# Mutating a minibinder against a Saccharothrix I36 protein

The target is a peptidase inhibitor family I36 protein from Saccharothrix.

Target sequence: MKAVRTALCAVFAVLALTASTASTAHASAAPEPTCAVLAPYDFECVFVGVVKGRVFLDPVAQRATTQVYLGHSLFGWQKVAEATWPRSRVQAATCGTAFNHTACLYTDFNWSERFVSLRATYDEREIGNWRFTW

Starting binder: NPPPPPPPRPPGMSLERYRRVMRKLYEMRATIKALYERIMRLPEGERSREEVELLGRLIDEWMNLQVDAFA

Here is the predicted structure of the unmutated complex.
């Protein structure tokens, strides 16, 4: 089980931002999502309490499944989208609309380097990102 | 299906602001639940359109407050 918590652009921040330490305050560092490896090849992130993304890898079948949930105040996590992707899919978007809101999970898969990067949006607003390794 | 867990406090948010946001989220959910229960006591055809619309707006505001405060 390997999880690499990658602060957004940490390596690039050192290289690209040495001269721009005055990054705008209103651009405040996006909060880290709450992420976990639930089981081998089963990854989950909760973004600001309103979007949950899950990624399941099946290395035998060489496929990935992505799921997106919206957090309902009364009814809890409601799945609003699910899709399955072959190993050849590098970039995928999984989007669902419910309760007048749209949640998307954007995934970048790299099977050869064994990582997946997740980025989530709520009504087209980016609300966090994370990277898992396996 | 339990409601989503509350977000953890971000490093840049003061404890006072975090508590204030969390109290508001809790109070809004309590209001949402009470309104939902009141509406659901009536048969579907007897439910107030205004209360159903208010319930929807409160749920929207509850979601948006989390995004606005923590994203």

The structures and binding effects described here, however plausible, are computed rather than measured.

## Design 1: P5R and M63L

P5R with M63L is predicted to weaken binding greatly. In the starting binder, loop residue Pro5 rests against the target's Trp77, and Met63 in helix 2 against the target's His101. The mutant cannot be placed reliably on the target, so its contacts offer no explanation.

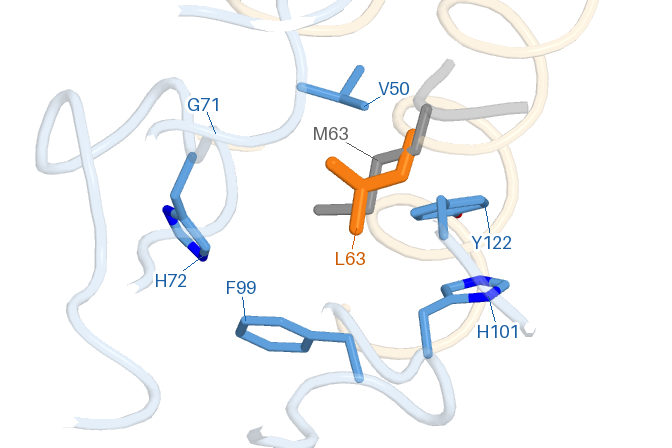
M63L near target Val50, His101 and Tyr122, with the old side chain gray, the new one orange and target residues blue. In every panel, a dashed line is a polar contact in that particular model; only those that persist from model to model count as bonds in the text.

## Design 2: P8T and F70Q

Together, P8T and F70Q are expected to reduce affinity. The binder's Pro8 only grazed the target, while Phe70 in helix 2 lay against the target's Val48. Gln70 meets the target's Pro31 instead, and the binder's Pro7 also leaves Val48. Uncovering this hydrophobic side chain may be costly.

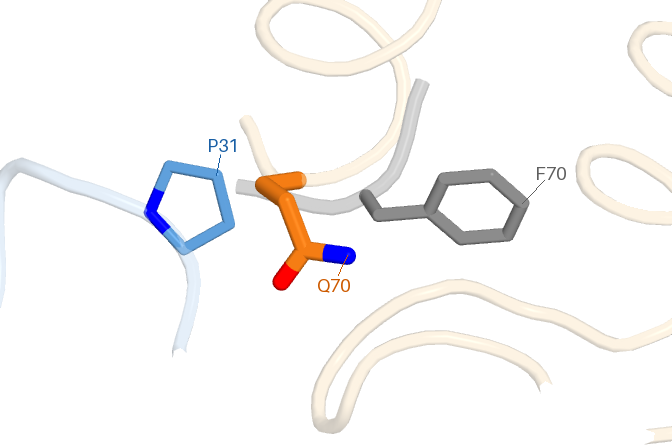
F70Q beside target Pro31, with the old binder overlaid on the new pose.

## Design 3: I59L and F70H

With I59L and F70H, predicted binding is much weaker. Both change helix 2, where Ile59 touched the target's His72 and Phe70 its Val48. Leucine branches differently and histidine is more polar than phenylalanine, but without a dependable model of the complex, the cause stays open.

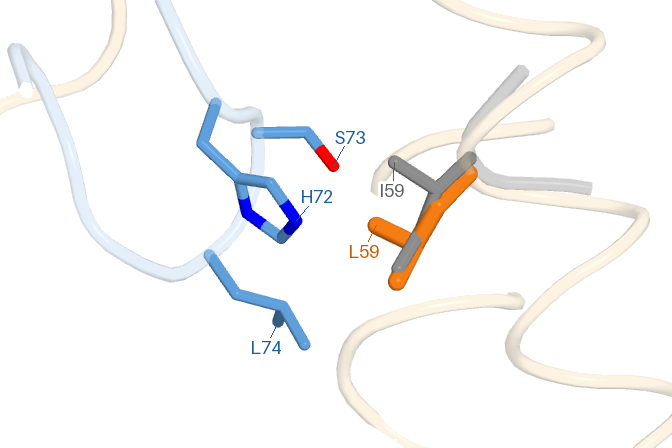
I59L beside target His72, Ser73 and Leu74.

## Design 4: P5F, Y36L and M63P

P5F, Y36L and M63P are predicted to destabilize the complex severely. All replace contact residues, including Tyr36 in helix 1, which leaned on the target's Leu74 and Phe75. No reliable binding arrangement emerges. Proline lacks the backbone hydrogen that a helix needs, so Pro63 may distort helix 2.

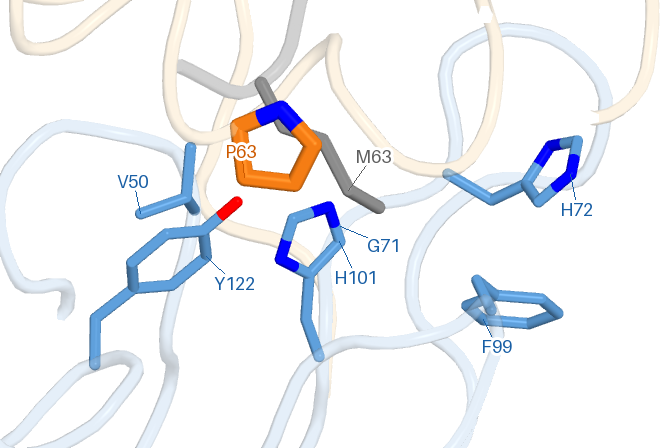
M63P overlaid on the earlier pose, near target Val50, His101 and Tyr122.

## Design 5: P7S and M63L

Pairing P7S with M63L is expected to reduce affinity sharply. The binder's Ser7 replaces proline's nonpolar contact with the target's Val48 by a hydrogen bond to that residue's backbone. Leu63 touches the target's Val50 where methionine reached its His101, hinting that a shorter, branched side chain fits poorly.

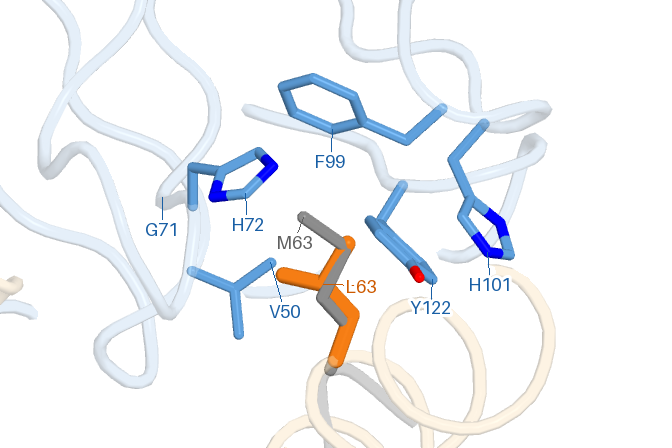
M63L among target Val50, Phe99, His101 and Tyr122.

## Design 6: Y26R and D60S

Y26R and D60S are predicted to strengthen binding over the starting design. Neither tyrosine nor arginine at position 26 in helix 1 keeps a target contact. In helix 2, Asp60 hydrogen-bonded to the target's His101, and Ser60 does so through both side chain and backbone. The binder's Ile59 also gains the target's Phe75 and Phe99, suggesting a snugger fit. This becomes the best design so far.

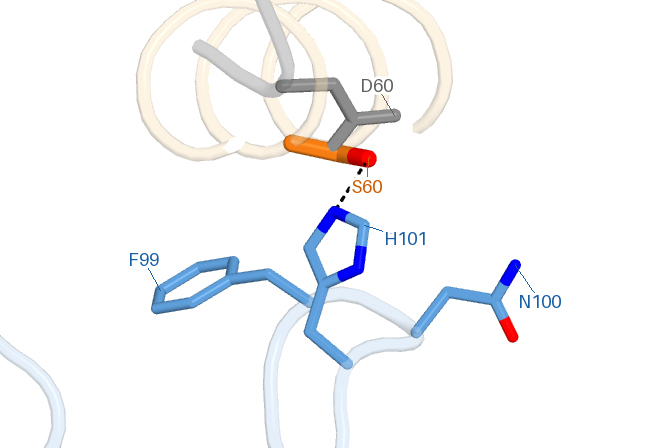
D60S with target Phe99, Asn100 and His101.

## Design 7: S60E and N64D

Adding S60E and N64D is expected to enhance affinity. The binder's Glu60 keeps its backbone bond to the target's His101 and lies along target residues Phe99, Asn100 and His101. One helical turn on, Asp64 retains asparagine's hydrogen bond to the target's Tyr122 and adds one to His101. These gains may outweigh repulsion from the target's nearby Asp123. Both mutations carry forward.

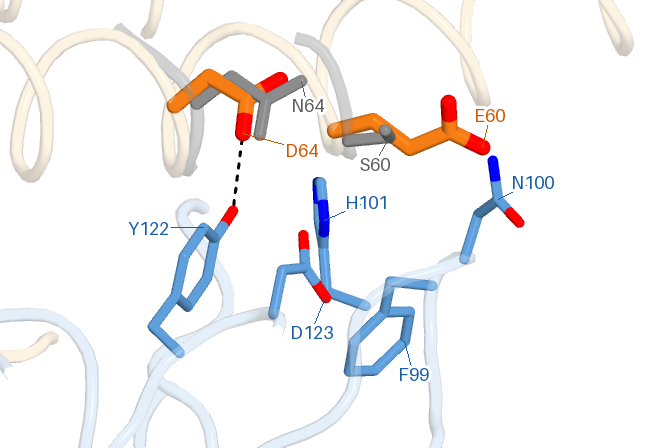
S60E and N64D with target Phe99, Asn100, His101, Tyr122 and Asp123.

## Design 8: I32Q and D64L

Predicted binding is weaker with I32Q and D64L than in the best design so far. In helix 1, Gln32 preserves isoleucine's contact with the target's Leu74 and hydrogen-bonds to its Ser73. The binder's Leu64 touches the target's His101 but loses aspartate's hydrogen bonds to it and to Tyr122, a plausible cost. Neither mutation is kept.

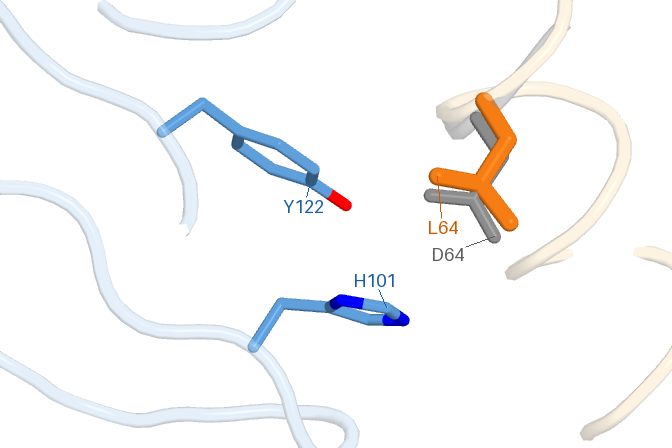
D64L next to target His101 and Tyr122.

## Design 9: P5D, W62Q and L65V

P5D, W62Q and L65V are predicted to stabilize the complex. Binder position 5 only skims the target before and after, and position 65 has no lasting contact. Trp62 pressed on the target's Ser73, which Gln62 merely brushes. Meanwhile, the binder's Gln66 gains hydrogen bonds to the backbone of the target's Val48 and Gly49. Less bulk may let helix 2 settle differently, though no single mutation can be credited. All three join the best design so far.

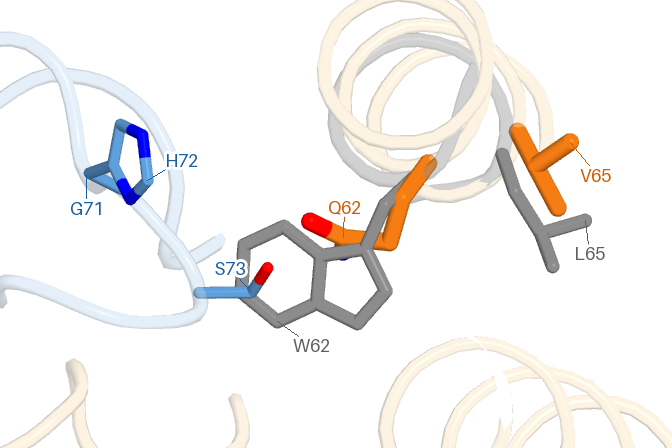
W62Q and L65V with target Gly71, His72 and Ser73.

## Design 10: P10A and I59V

P10A and I59V leave predicted binding essentially unchanged. Ala10 in the binder's loop gives up proline's contact with the target's Pro31, while Val59, like isoleucine, reaches the target's His72. The loop contact may be dispensable, and valine preserves isoleucine's branching near the backbone. The pair is not adopted.

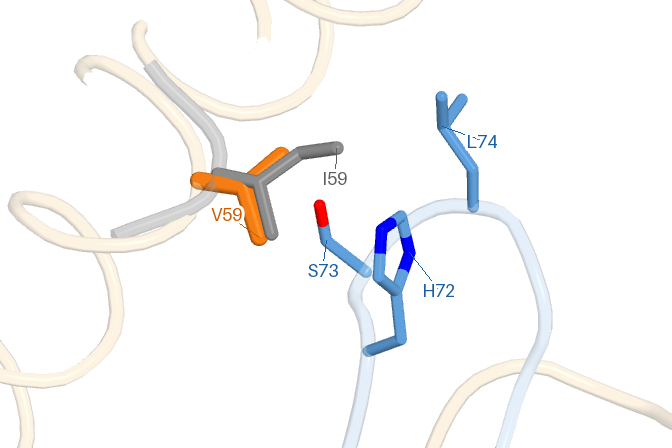
I59V beside target His72, Ser73 and Leu74.

## Design 11: I59L, M63W and D68E

I59L, M63W and D68E are expected to reduce affinity substantially. The binder's Leu59 still meets the target's His72, and Glu68 preserves the salt bridge to its Arg125. Met63 was nestled among the target's Val50, Phe99, His101 and Tyr122. Trp63 loses His101, reaches the target's Leu70 and Ala98, and hydrogen-bonds to its Gly71 backbone. The binder's Glu60 and Asp64 lose their backbone hydrogen bonds to the target, so the large ring may displace helix 2.

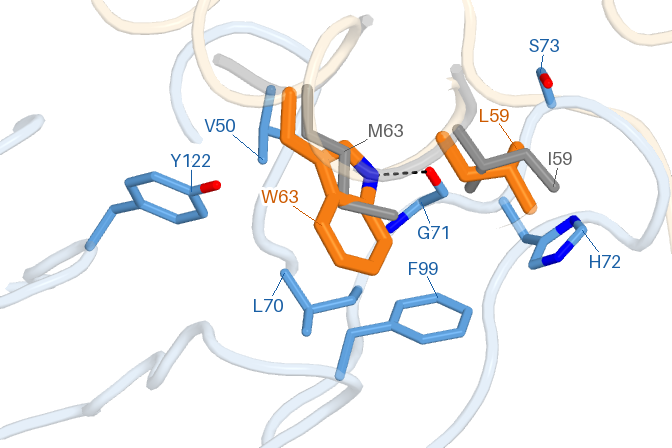
M63W and I59L among target Val50, Leu70, Gly71, His72 and Phe99.

## Design 12: K33L, D64H and V67T

Predicted binding is far weaker after K33L, D64H and V67T. The binder's Lys33 hardly reached the target's Leu74, but Asp64 bonded to its Tyr122, and Val67 sat against its Val50, Tyr122 and Arg125. Threonine's hydroxyl may suit that spot poorly, although the mutant's placement is too uncertain to tell.

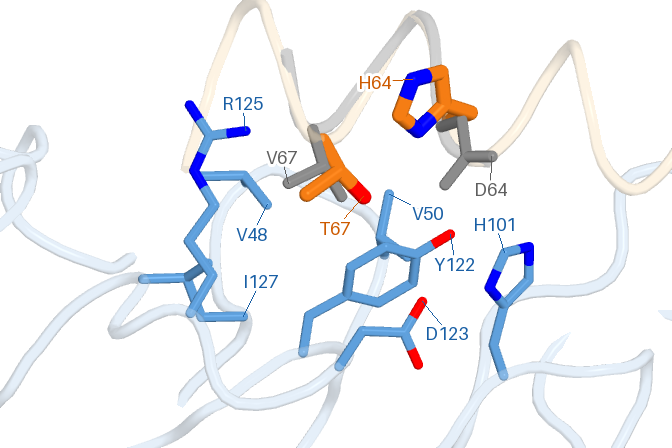
V67T and D64H overlaid on the earlier pose, near target Val50, Tyr122 and Arg125.

## Design 13: P2V, Y36L and D64L

P2V, Y36L and D64L are predicted to weaken binding markedly. Binder position 2 stays at the fringe of the interface. Leu36 holds the target's Phe75 but loses its Leu74, and Leu64 only brushes its Tyr122, with no hydrogen bonds. As in design 8, removing polar contacts at position 64 may contribute.

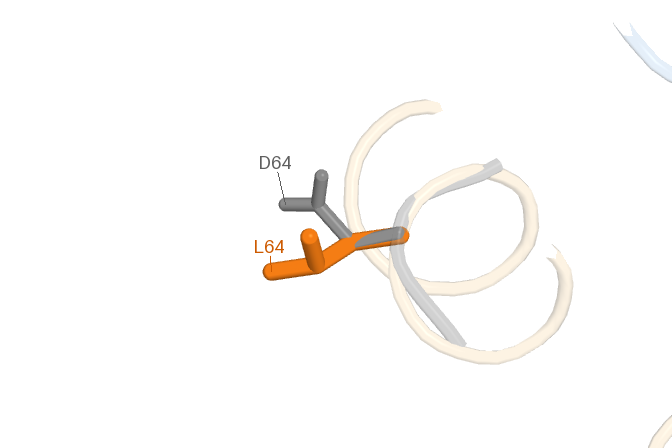
D64L with the old binder overlaid on the new pose and no target residue near enough to draw.

## Design 14: M63I and V67N

The combination of M63I and V67N is predicted to destabilize the complex greatly. The binder's Met63 and Val67 both covered the target's Val50 and Tyr122. A branched residue and a polar amide could disrupt this hydrophobic cluster, but there is no trustworthy structure to show it.

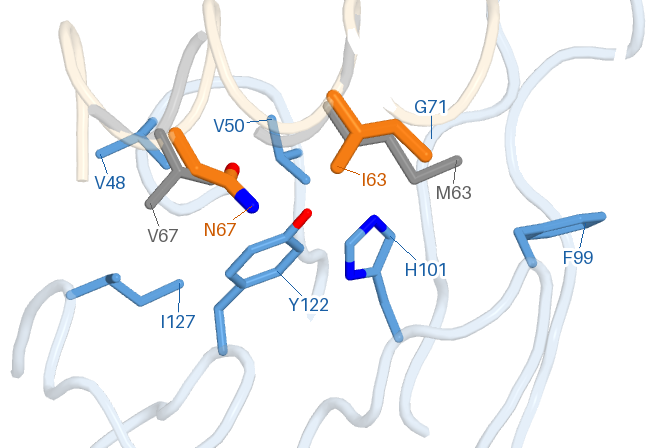
M63I and V67N overlaid on the earlier pose, near target Val50, His101 and Tyr122.

## Design 15: M63Q and A71K

With M63Q and A71K, predicted binding is much weaker. The binder's Gln63 keeps most of methionine's neighbors and hydrogen-bonds to the target's Gly71 backbone, but loses its Phe99. At the binder's C-terminus, Lys71 retains alanine's contact with the target's Ile127 and also meets its Arg125. Burying an amide and bringing positive charges together could both be unfavorable.

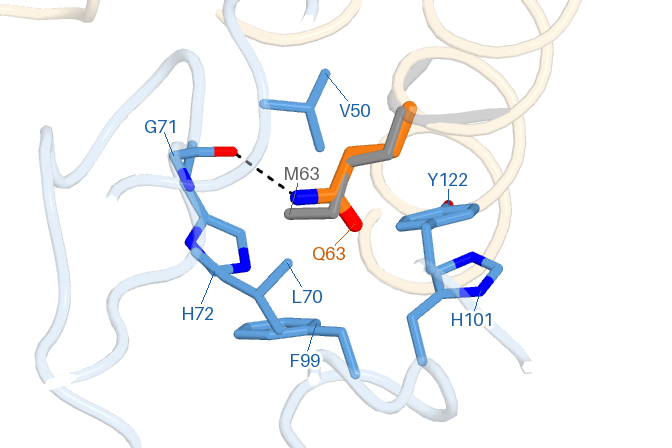
M63Q among target Val50, Gly71, Phe99, His101 and Tyr122.

## Design 16: N1Y, I32T and A71W

N1Y, I32T and A71W are expected to reduce affinity steeply. The binder's Asn1 hydrogen-bonded to the backbone of the target's Phe75 and Trp77, whereas Tyr1 simply rests on Trp77. Thr32 still touches the target's Leu74. Trp71 trades the target's Ile127 for glancing contacts, so both ends of the binder may be less well anchored.

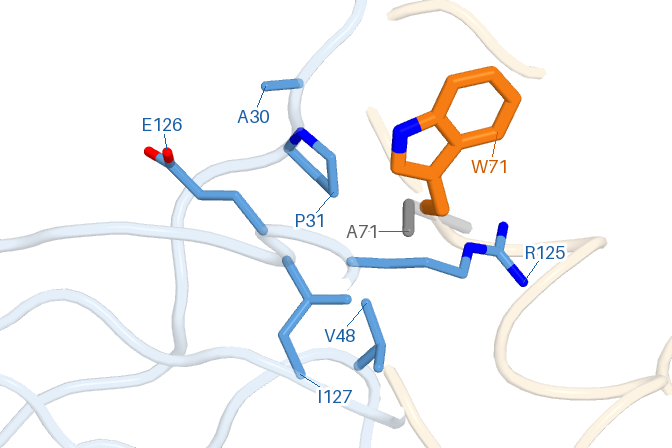
A71W near target Pro31, Val48, Arg125 and Ile127.

## The overall best: P5D, Y26R, D60E, W62Q, N64D and L65V

Design 9, which inherits from designs 6 and 7, finishes ahead, with predicted binding far stronger than at the start.

Final binder: NPPPDPPPRPPGMSLERYRRVMRKLREMRATIKALYERIMRLPEGERSREEVELLGRLIEEQMDVQVDAFA

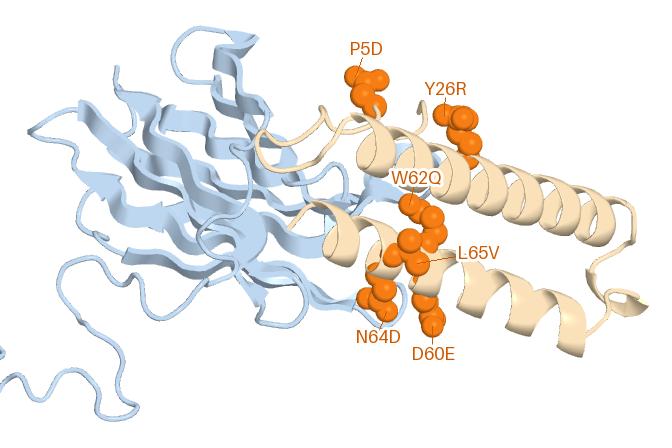
The final complex, with the target pale blue, the binder pale orange and side chains that differ from the start as orange spheres.

## What this target wants from a binder

The predictions favor a helix 2 with flexible, nonpolar Met63 and compact Val67 against the target's Val50 and Tyr122. Polar binder residues surround them: Glu60 along the target's Phe99 to His101, Asp64 bonding to its Tyr122, Gln66 to its backbone, and Asp68 pairing with its Arg125. Isoleucine or valine appears to suit binder position 59.

Further out, the favored design keeps hydrophobic Ile32 and Tyr36 on the target's Leu74, Phe70 on its Val48 and small Ala71 on its Ile127, while the binder's Asn1 hydrogen-bonds to the target backbone.

Because mutations always came in groups, individual preferences are inferences. Still, the predictions argue against branched, bulky or polar residues or proline at binder position 63, leucine at 36 or 64, polar residues at 67 or 70, and large side chains at either terminus.